Sequence edits to a minibinder against a bacterial acyl-CoA thioester hydrolase

The target was an acyl-CoA thioester hydrolase from Alphaproteobacteria.

Target sequence: MSGLVTFVGVAHPWMCDVMGHMNVRHYAGMFDDASFQLLGHIAGKIPDDGFGWADVRSTTEYKQEVPAGDLLTIRSLVLKVGRSSITFRQMMVGSLDGELRAVNETTTVCFDKLARRSAELEPDMRVRAEKLLADYPAD

Starting binder sequence: SRLRGVPQSQLIDVQRAVAERYLAEDGDPSLSADEKDDFTNEFIVAAMFAAEDSALPNADPDISNAELAVFFQGILPSGVVERAQ

Folding the sequences together gives this model.
């Protein structure tokens, strides 16, 4: 499975409904945590008073129920690098079977909080994002 | 960011539709698909900051292209910017 590992976790019983399956809010929370790891890797820093990311589109497709006790891994890769934006895919899989549980695709925009506008990706951020492209040449 | 009276995802969808309408009606016809995507994404962020400066929701699908042109110059009509979120 390609992509950067951006989350590892467990579907604890308290995350699950009466049917023993993880509630969608926890899928969303795990994808959100994974996106912070991905964007931190790309940016080389966390957001501060002058720098941030704004999600402008996010879609999630649920492939399989997640039973209580399931072990989860999220792998993230980049689909597109725009002038100020990154579109990325996050794949939640079972850590033991590698089978897809859910997929999230998000477009996020870099912004300069002091200038109050979107900001072009810095060259080093662009390079790190491009290395994560799904079609990035191997070797 | 939070906007008054409208869920954030619904506001983003309206902002996207407004940007796409502007590009179709008054935009530079020579823009590539990638350049149009850049414009739309950057418009949505600009609209987010405008909403923070005003109590008015930025979910107005009927905003005119003339108002949009002022918005893209970084200047909003004073009646739009009345309070922050």
């Amino acid at each position: 499975m390609s992509g950067l590992v951006t989350f590892v976790g467990v579907a604890h019983p308290w995350m699950c409904d009466v049917m023993g399956h993880m509630n969608v809010r926890h899928y969303a929370g795990m994808f959100d945590d994974a996106s912070f790891q991905l964007l931190g890797h790309i940016a080389g820093k966390i957001p501060d008073d002058g720098f941030g990311w704004a999600d402008v589109r996010s879609t999630t497709e649920y492939k399989q129920e997640v039973p209580a006790g399931d072990l989860l891994t999220i792998r993230s890769l980049v689909l597109k690098v725009g002038r100020s934006s990154i579109t990325f895919r996050q794949m939640m899989v079972g850590s033991l079977d590698g089978e897809l549980r859910a997929v999230n695709e998000t477009t996020t925009v870099c912004f300069d909080k002091l200038a109050r506008r979107s900001a072009e990706l810095e060259p080093d951020m662009r390079v790190r994002a491009e290395k994560l492209l799904a079609d990035y040449p191997a070797d | 960011s939070r906007l008054r009276g409208v869920p954030q995802s619904q506001l983003i969808d309206v902002q996207r539709a407004v940007a796409e309408r502007y590009l179709a009606e008054d935009g530079d016809p020579s823009l590539s698909a990638d350049e149009k995507d850049d414009f739309t994404n950057e418009f949505i962020v600009a609209a987010m900051f405008a909403a923070e400066d005003s109590a008015l929701p930025n979910a107005d699908p009927d905003i005119s292209n003339a108002e949009l042109a002022v918005f893209f110059q970084g200047i909003l009509p004073s009646g739009v910017v009345e309070r922050a979120q």

All structures were modelled, and each outcome is a computed change in binding rather than a measurement.

Round 1. The starting binder, the first template, received D38→E, E42→N and M48→N in helix 2. It ranked far lower and could not be placed reliably on the target. In the template, D38 had hydrogen-bonded to the backbone of target R83, E42 had formed a salt bridge with that arginine and a hydrogen bond with target S84, and M48 had rested against target A54. Asparagine lacks both the charge of glutamate and the nonpolar reach of methionine, so several losses may have combined. The edits were discarded.

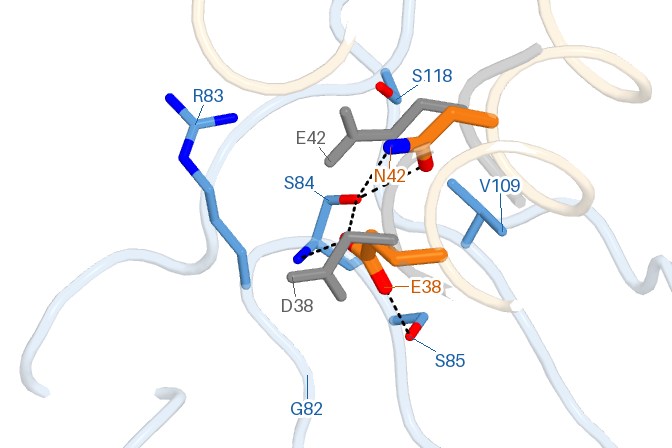
Binder edits E42→N and D38→E near target R83, S84 and S118, with old side chains in gray, new ones in orange and target residues in blue. Here and below, any dashes link polar atoms that lie close in one sampled model; the discussion ignores those that don't recur across predictions.

Round 2. The edits N41→H, E42→N and F49→Y had a strongly negative predicted effect, and the template was kept. Binder N41 had lain against target V109. F49 had nestled among target F111, R116 and R117, with its backbone hydrogen-bonded to R116. Tyrosine retains the ring but adds a hydroxyl that needs room and a polar partner. With the E42 charge also removed and no dependable model of the complex, its own effect remained unknown.

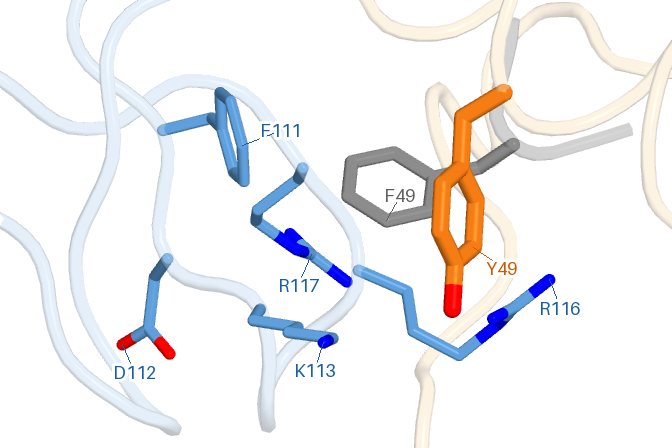
Binder F49→Y beside target F111, R116 and R117, with the variant superimposed on the template's pose.

Round 3. With I12→L, D37→G and F49→V, the binder ranked far lower and was set aside. Binder I12, in helix 1, had only grazed target D55 and V56, whereas D37 had formed a salt bridge with target K80. The variant's position was uncertain, but glycine cannot make that bridge and tends to destabilize helices, and valine would cover less of target F111 than the original ring.

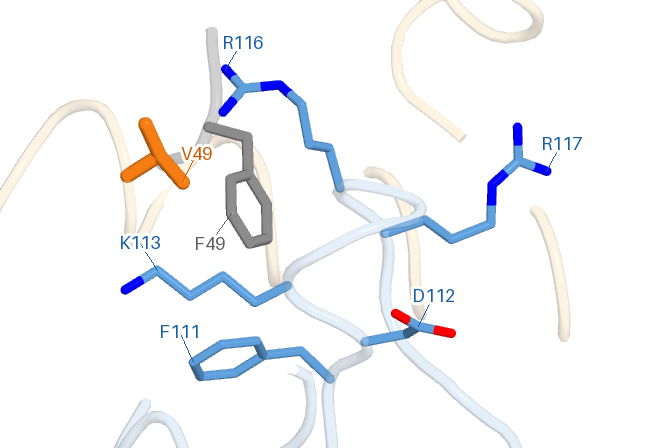
Binder F49→V overlaid on the template's pose, with target F111, R116 and R117.

Round 4. Combining I12→K, E42→Q and F49→H gave a large negative predicted effect and no trustworthy binding arrangement. Glutamine preserves the length of binder E42 but not its charge, and histidine offers target F111 a smaller, more polar ring. Lysine would also add positive charge near an already basic target surface. Any of these could have contributed, and none was retained.

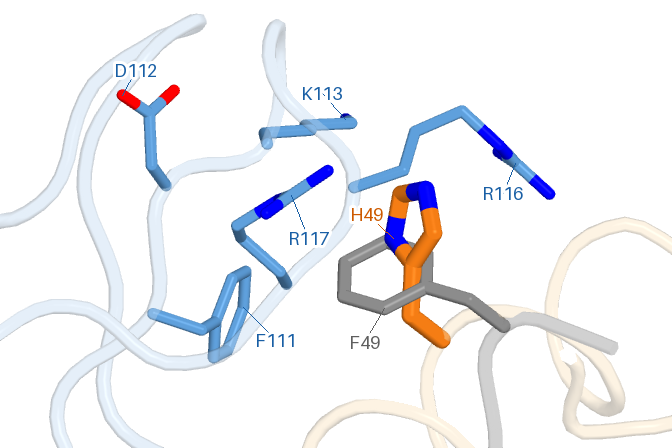
Binder F49→H near target F111, R116 and R117, shown in the template's pose.

Round 5. The pair D37→R and D38→L ranked far below the template, which stayed in place. The binder's two aspartates had engaged the side chain of target K80 and the backbone of target R83. Arginine would face the lysine with a like charge, and a leucine side chain cannot hydrogen-bond. This chemistry offered a likely explanation, although the new contacts could not be established.

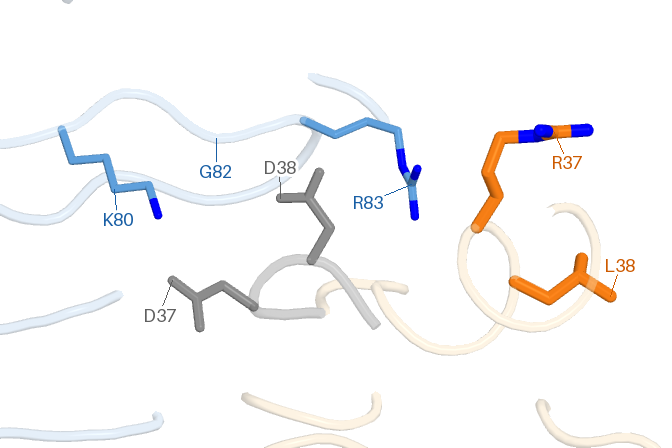
Binder D38→L and D37→R superimposed on the template's pose, beside target K80, G82 and R83.

Round 6. For N41→V with V45→F, the predicted effect was negative. Binder V45 had sat against target V109 and S118. The phenylalanine kept these neighbours and also reached target A54, F111 and R117, while V41 made only glancing contacts. However, the binder shifted: its R16 lost a hydrogen bond to the backbone of target V56, its D37 touched target K80 without a salt bridge, and its E42 no longer lay against target S118. The larger ring may have gained contact at the cost of displacing polar partners. The template was unchanged.

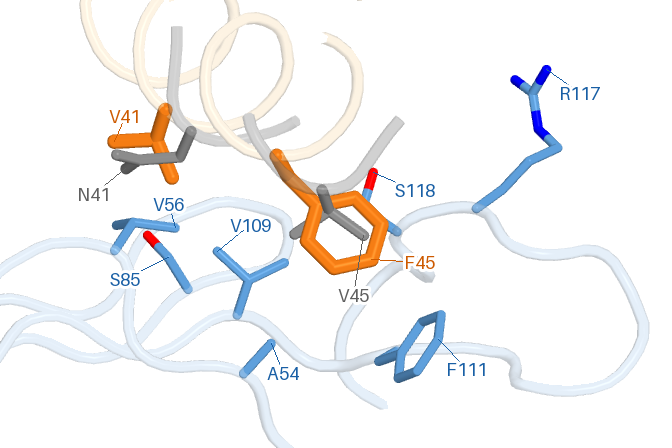
Binder V45→F and N41→V among target A54, V56, V109, F111 and S118.

Round 7. The variant carrying I12→A, D38→P and E42→D ranked far lower and was dropped. No reliable complex emerged. Proline would remove the binder side chain that had bonded to the backbone of target R83, and could distort helix 2. Aspartate keeps the charge of E42 but may be too short to reach both target R83 and S84.

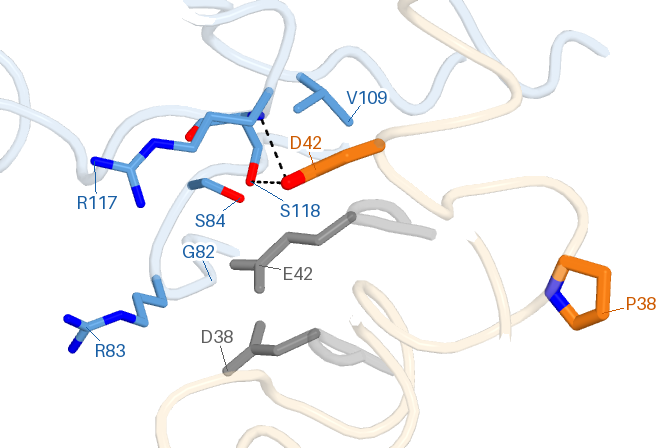
Binder E42→D and D38→P near target G82, R83, S84 and S118.

Round 8. After E42→D, I44→Y and M48→V, the predicted effect was strongly negative, and the template stood. Binder I44 and M48 had made nonpolar contacts with target V56 and A54, respectively. Tyrosine might crowd the first site and valine fall short of the second, adding to the shortened acid at position 42. The model was too uncertain to distinguish these possibilities.

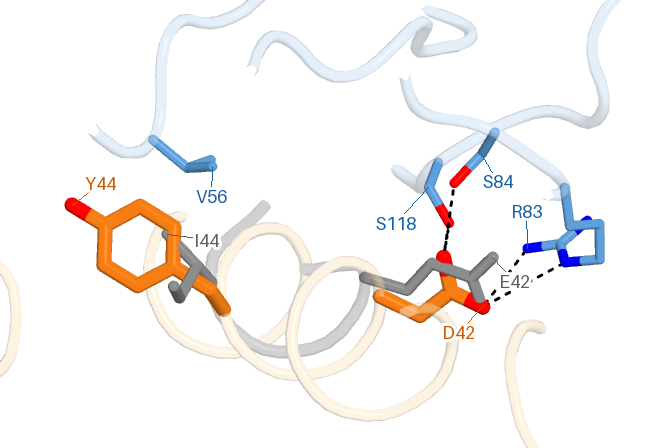
Binder E42→D and I44→Y with target V56, R83, S84 and S118.

Round 9. With K36→R in helix 2, D62→E in a loop and E82→A in helix 3, the design ranked higher and became the template. None of these binder positions touched the target consistently before or after editing, so their contacts did not explain the gain. Alanine favors helices, and an effect on the binder's own fold was one possibility.

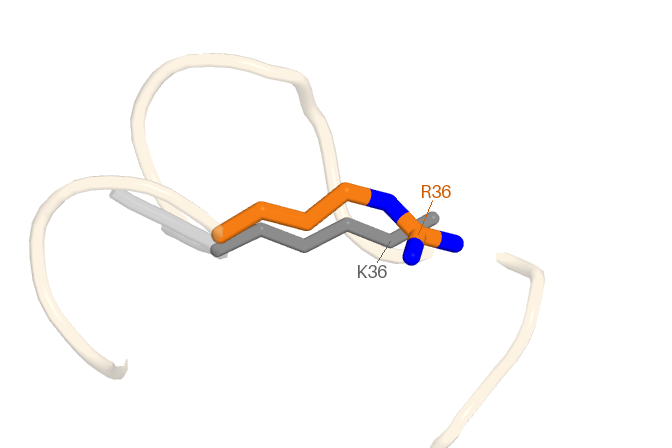
Binder K36→R, with no target residue close enough to be drawn.

Round 10. The edits R2→V and R16→L ranked far lower than the new template, left the binder's placement unresolved and were not adopted. Binder R2, in a loop, had merely brushed target W53 and F111. R16, in helix 1, had hydrogen-bonded to the backbone of target V56 and lain alongside target R57 despite their like charges. Leucine would remove that repulsion but also the hydrogen bond, which may have mattered more.

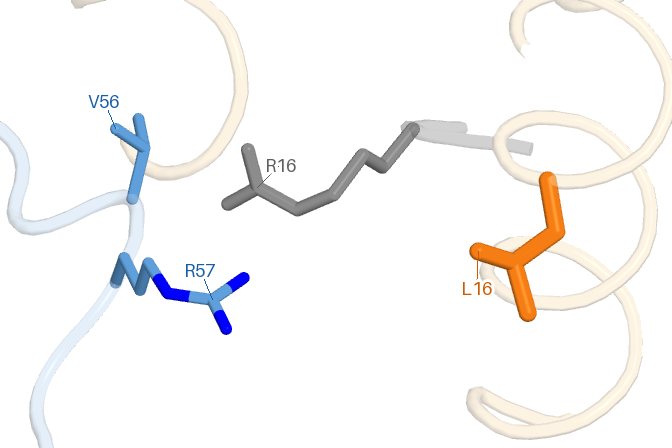
Binder R16→L beside target V56 and R57, with the variant overlaid on the template's pose.

Round 11. Introducing I12→W, E42→T and E52→W had a large negative predicted effect, so the template was retained. In that template, binder I12 rested against target V56, and E42 and E52 formed salt bridges with target R83 and R116, respectively. The edits removed both acids and added bulky rings. Lost charge pairing and crowding were plausible causes, though no credible complex was available to check them.

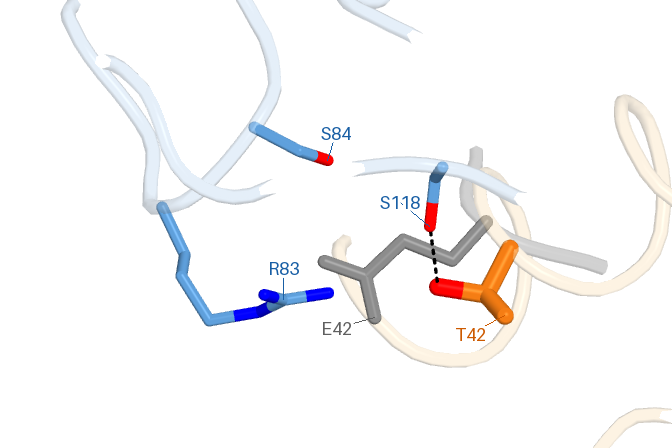
Binder E42→T near target R83, S84 and S118.

Round 12. The set R2→P, Q8→P and A82→E, the last reversing an edit from round 9, ranked lower and was discarded. Binder position 2 lost its faint contact with target W53 and F111, while positions 8 and 82 still had no consistent contact. Elsewhere, binder N41 no longer lay against target V109. Proline at position 8 may have disturbed the beginning of helix 1, but the contacts gave no clear cause.

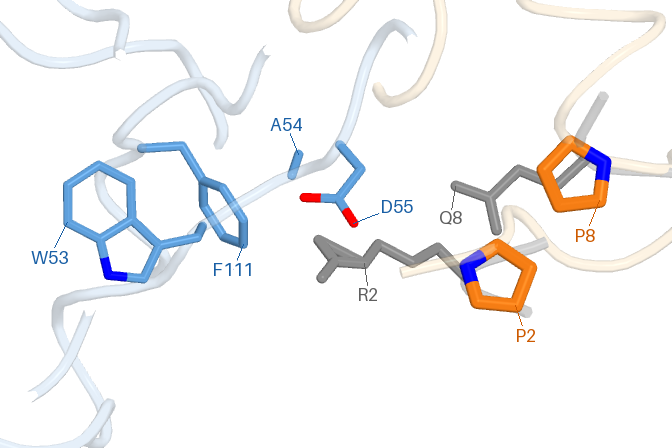
Binder R2→P and Q8→P, with target W53, A54, D55 and F111.

Round 13. For P7→S in a loop and N65→E in helix 3, the predicted effect was positive, and both edits entered the template. Neither the old nor the new binder residues made sustained contact with the target, leaving the gain unexplained at the interface. Serine can cap the start of a helix and glutamate is often favorable in a helix's first turn, so the benefit may have been indirect.

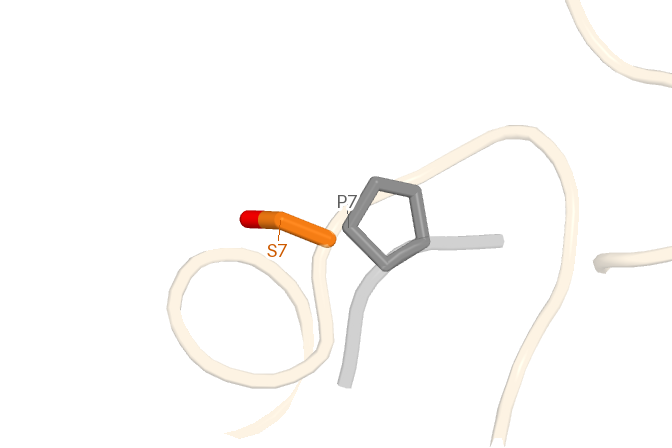
Binder P7→S, with no target residue within drawing distance.

Round 14. With D34→E, E42→G and E52→D, the design ranked far lower and was not carried forward. The binder's salt bridges from these positions to target K80, R83 and R116, respectively, all disappeared. E34 only skimmed target R83, G42 grazed target S118, and D52 had no lasting contact. Binder D38 exchanged its hydrogen bond to the backbone of target R83 for a salt bridge with that residue, and V45 gained contact with target F111 and R117. Binder N41 lost a hydrogen bond that it made to target S85 in this template. Since positions 34 and 52 stayed acidic yet lost their partners, placement appeared to matter as well as charge.

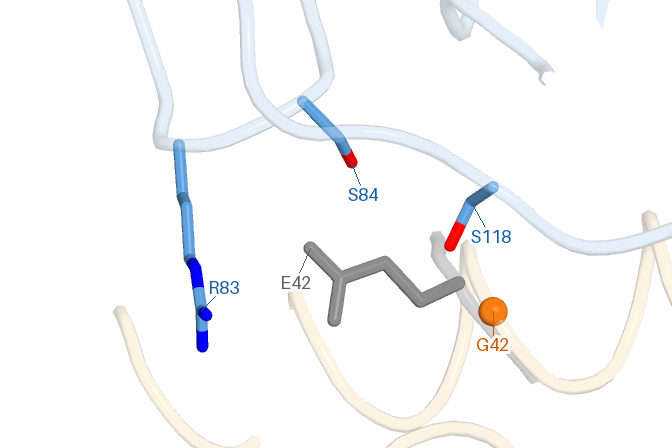
Binder E42→G beside target R83, S84 and S118.

Round 15. The loop edits L3→V and S64→D, together with G79→F in helix 3, ranked higher and gave a new template. These binder positions had no persistent target contact in either design. Elsewhere, the binder's own R83 came close to the like-charged target R83, and binder N41 lost its hydrogen bond to target S85. Neither change accounted for the gain, although replacing a helical glycine might have steadied the fold.

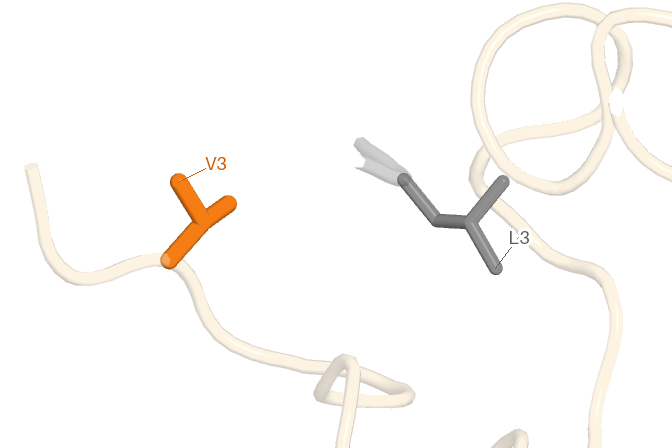
Binder L3→V, with the old binder superimposed on the new pose and no target residue near enough to show.

Round 16. The predicted effect of R16→K, D38→L and D53→G was strongly negative, and the template was kept. Binder R16 and D38 had hydrogen-bonded to the backbone of target V56 and R83, respectively, and D53 had formed a salt bridge with target R116. Lysine is shorter than arginine, and neither leucine nor glycine can replace an acid. Polar anchors across the site were probably weakened together, but the variant could not be positioned with confidence.

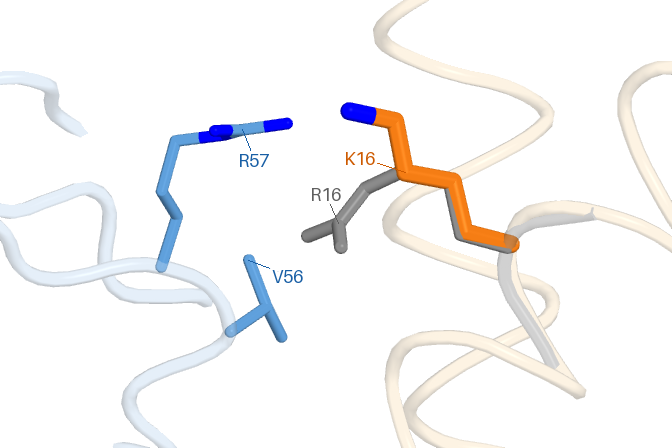
Binder R16→K overlaid on the template's pose, near target V56 and R57.

The best design was the template from round 15. It ranked far higher than the start and had a confidently predicted interface. It carried L3→V, P7→S, K36→R, D62→E, S64→D, N65→E, G79→F and E82→A, all at positions without steady target contact.

Final binder sequence: SRVRGVSQSQLIDVQRAVAERYLAEDGDPSLSADERDDFTNEFIVAAMFAAEDSALPNADPEIDEAELAVFFQGILPSFVVARAQ

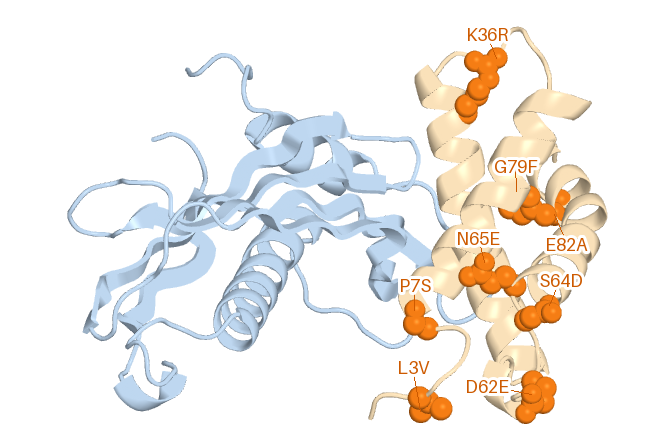
The final complex, with the target in pale blue, the binder in pale orange and side chains that differ from the start as orange spheres.

Overall, the predictions favored a binder whose helix 2 presented well-placed acids to the target's basic residues: D34 and D37 to target K80, D38 to the backbone of target R83, E42 to target R83 and S84, and D53 to target R116. Between these anchors, they favored compact binder side chains, with N41 against target V109, V45 against target V109 and S118, and I44 and helix 1's I12 against target V56. The binder also retained an aromatic F49 against target F111 and R116, and a long hydrogen-bond donor, R16, reaching the backbone of target V56. Binder M48 and E52 were kept, but their initial contacts were not evident in the final model.

Every variant that replaced binder R16, D38, E42 or F49 ranked far lower, even with similar side chains, although edits always came in groups and no single effect was isolated. The predictions argued against removing, reversing or resizing the interface acids, adding bulk to the nonpolar contacts, or putting proline or glycine into the contacting helices. They favored preserving this binding face and seeking gains elsewhere in the binder.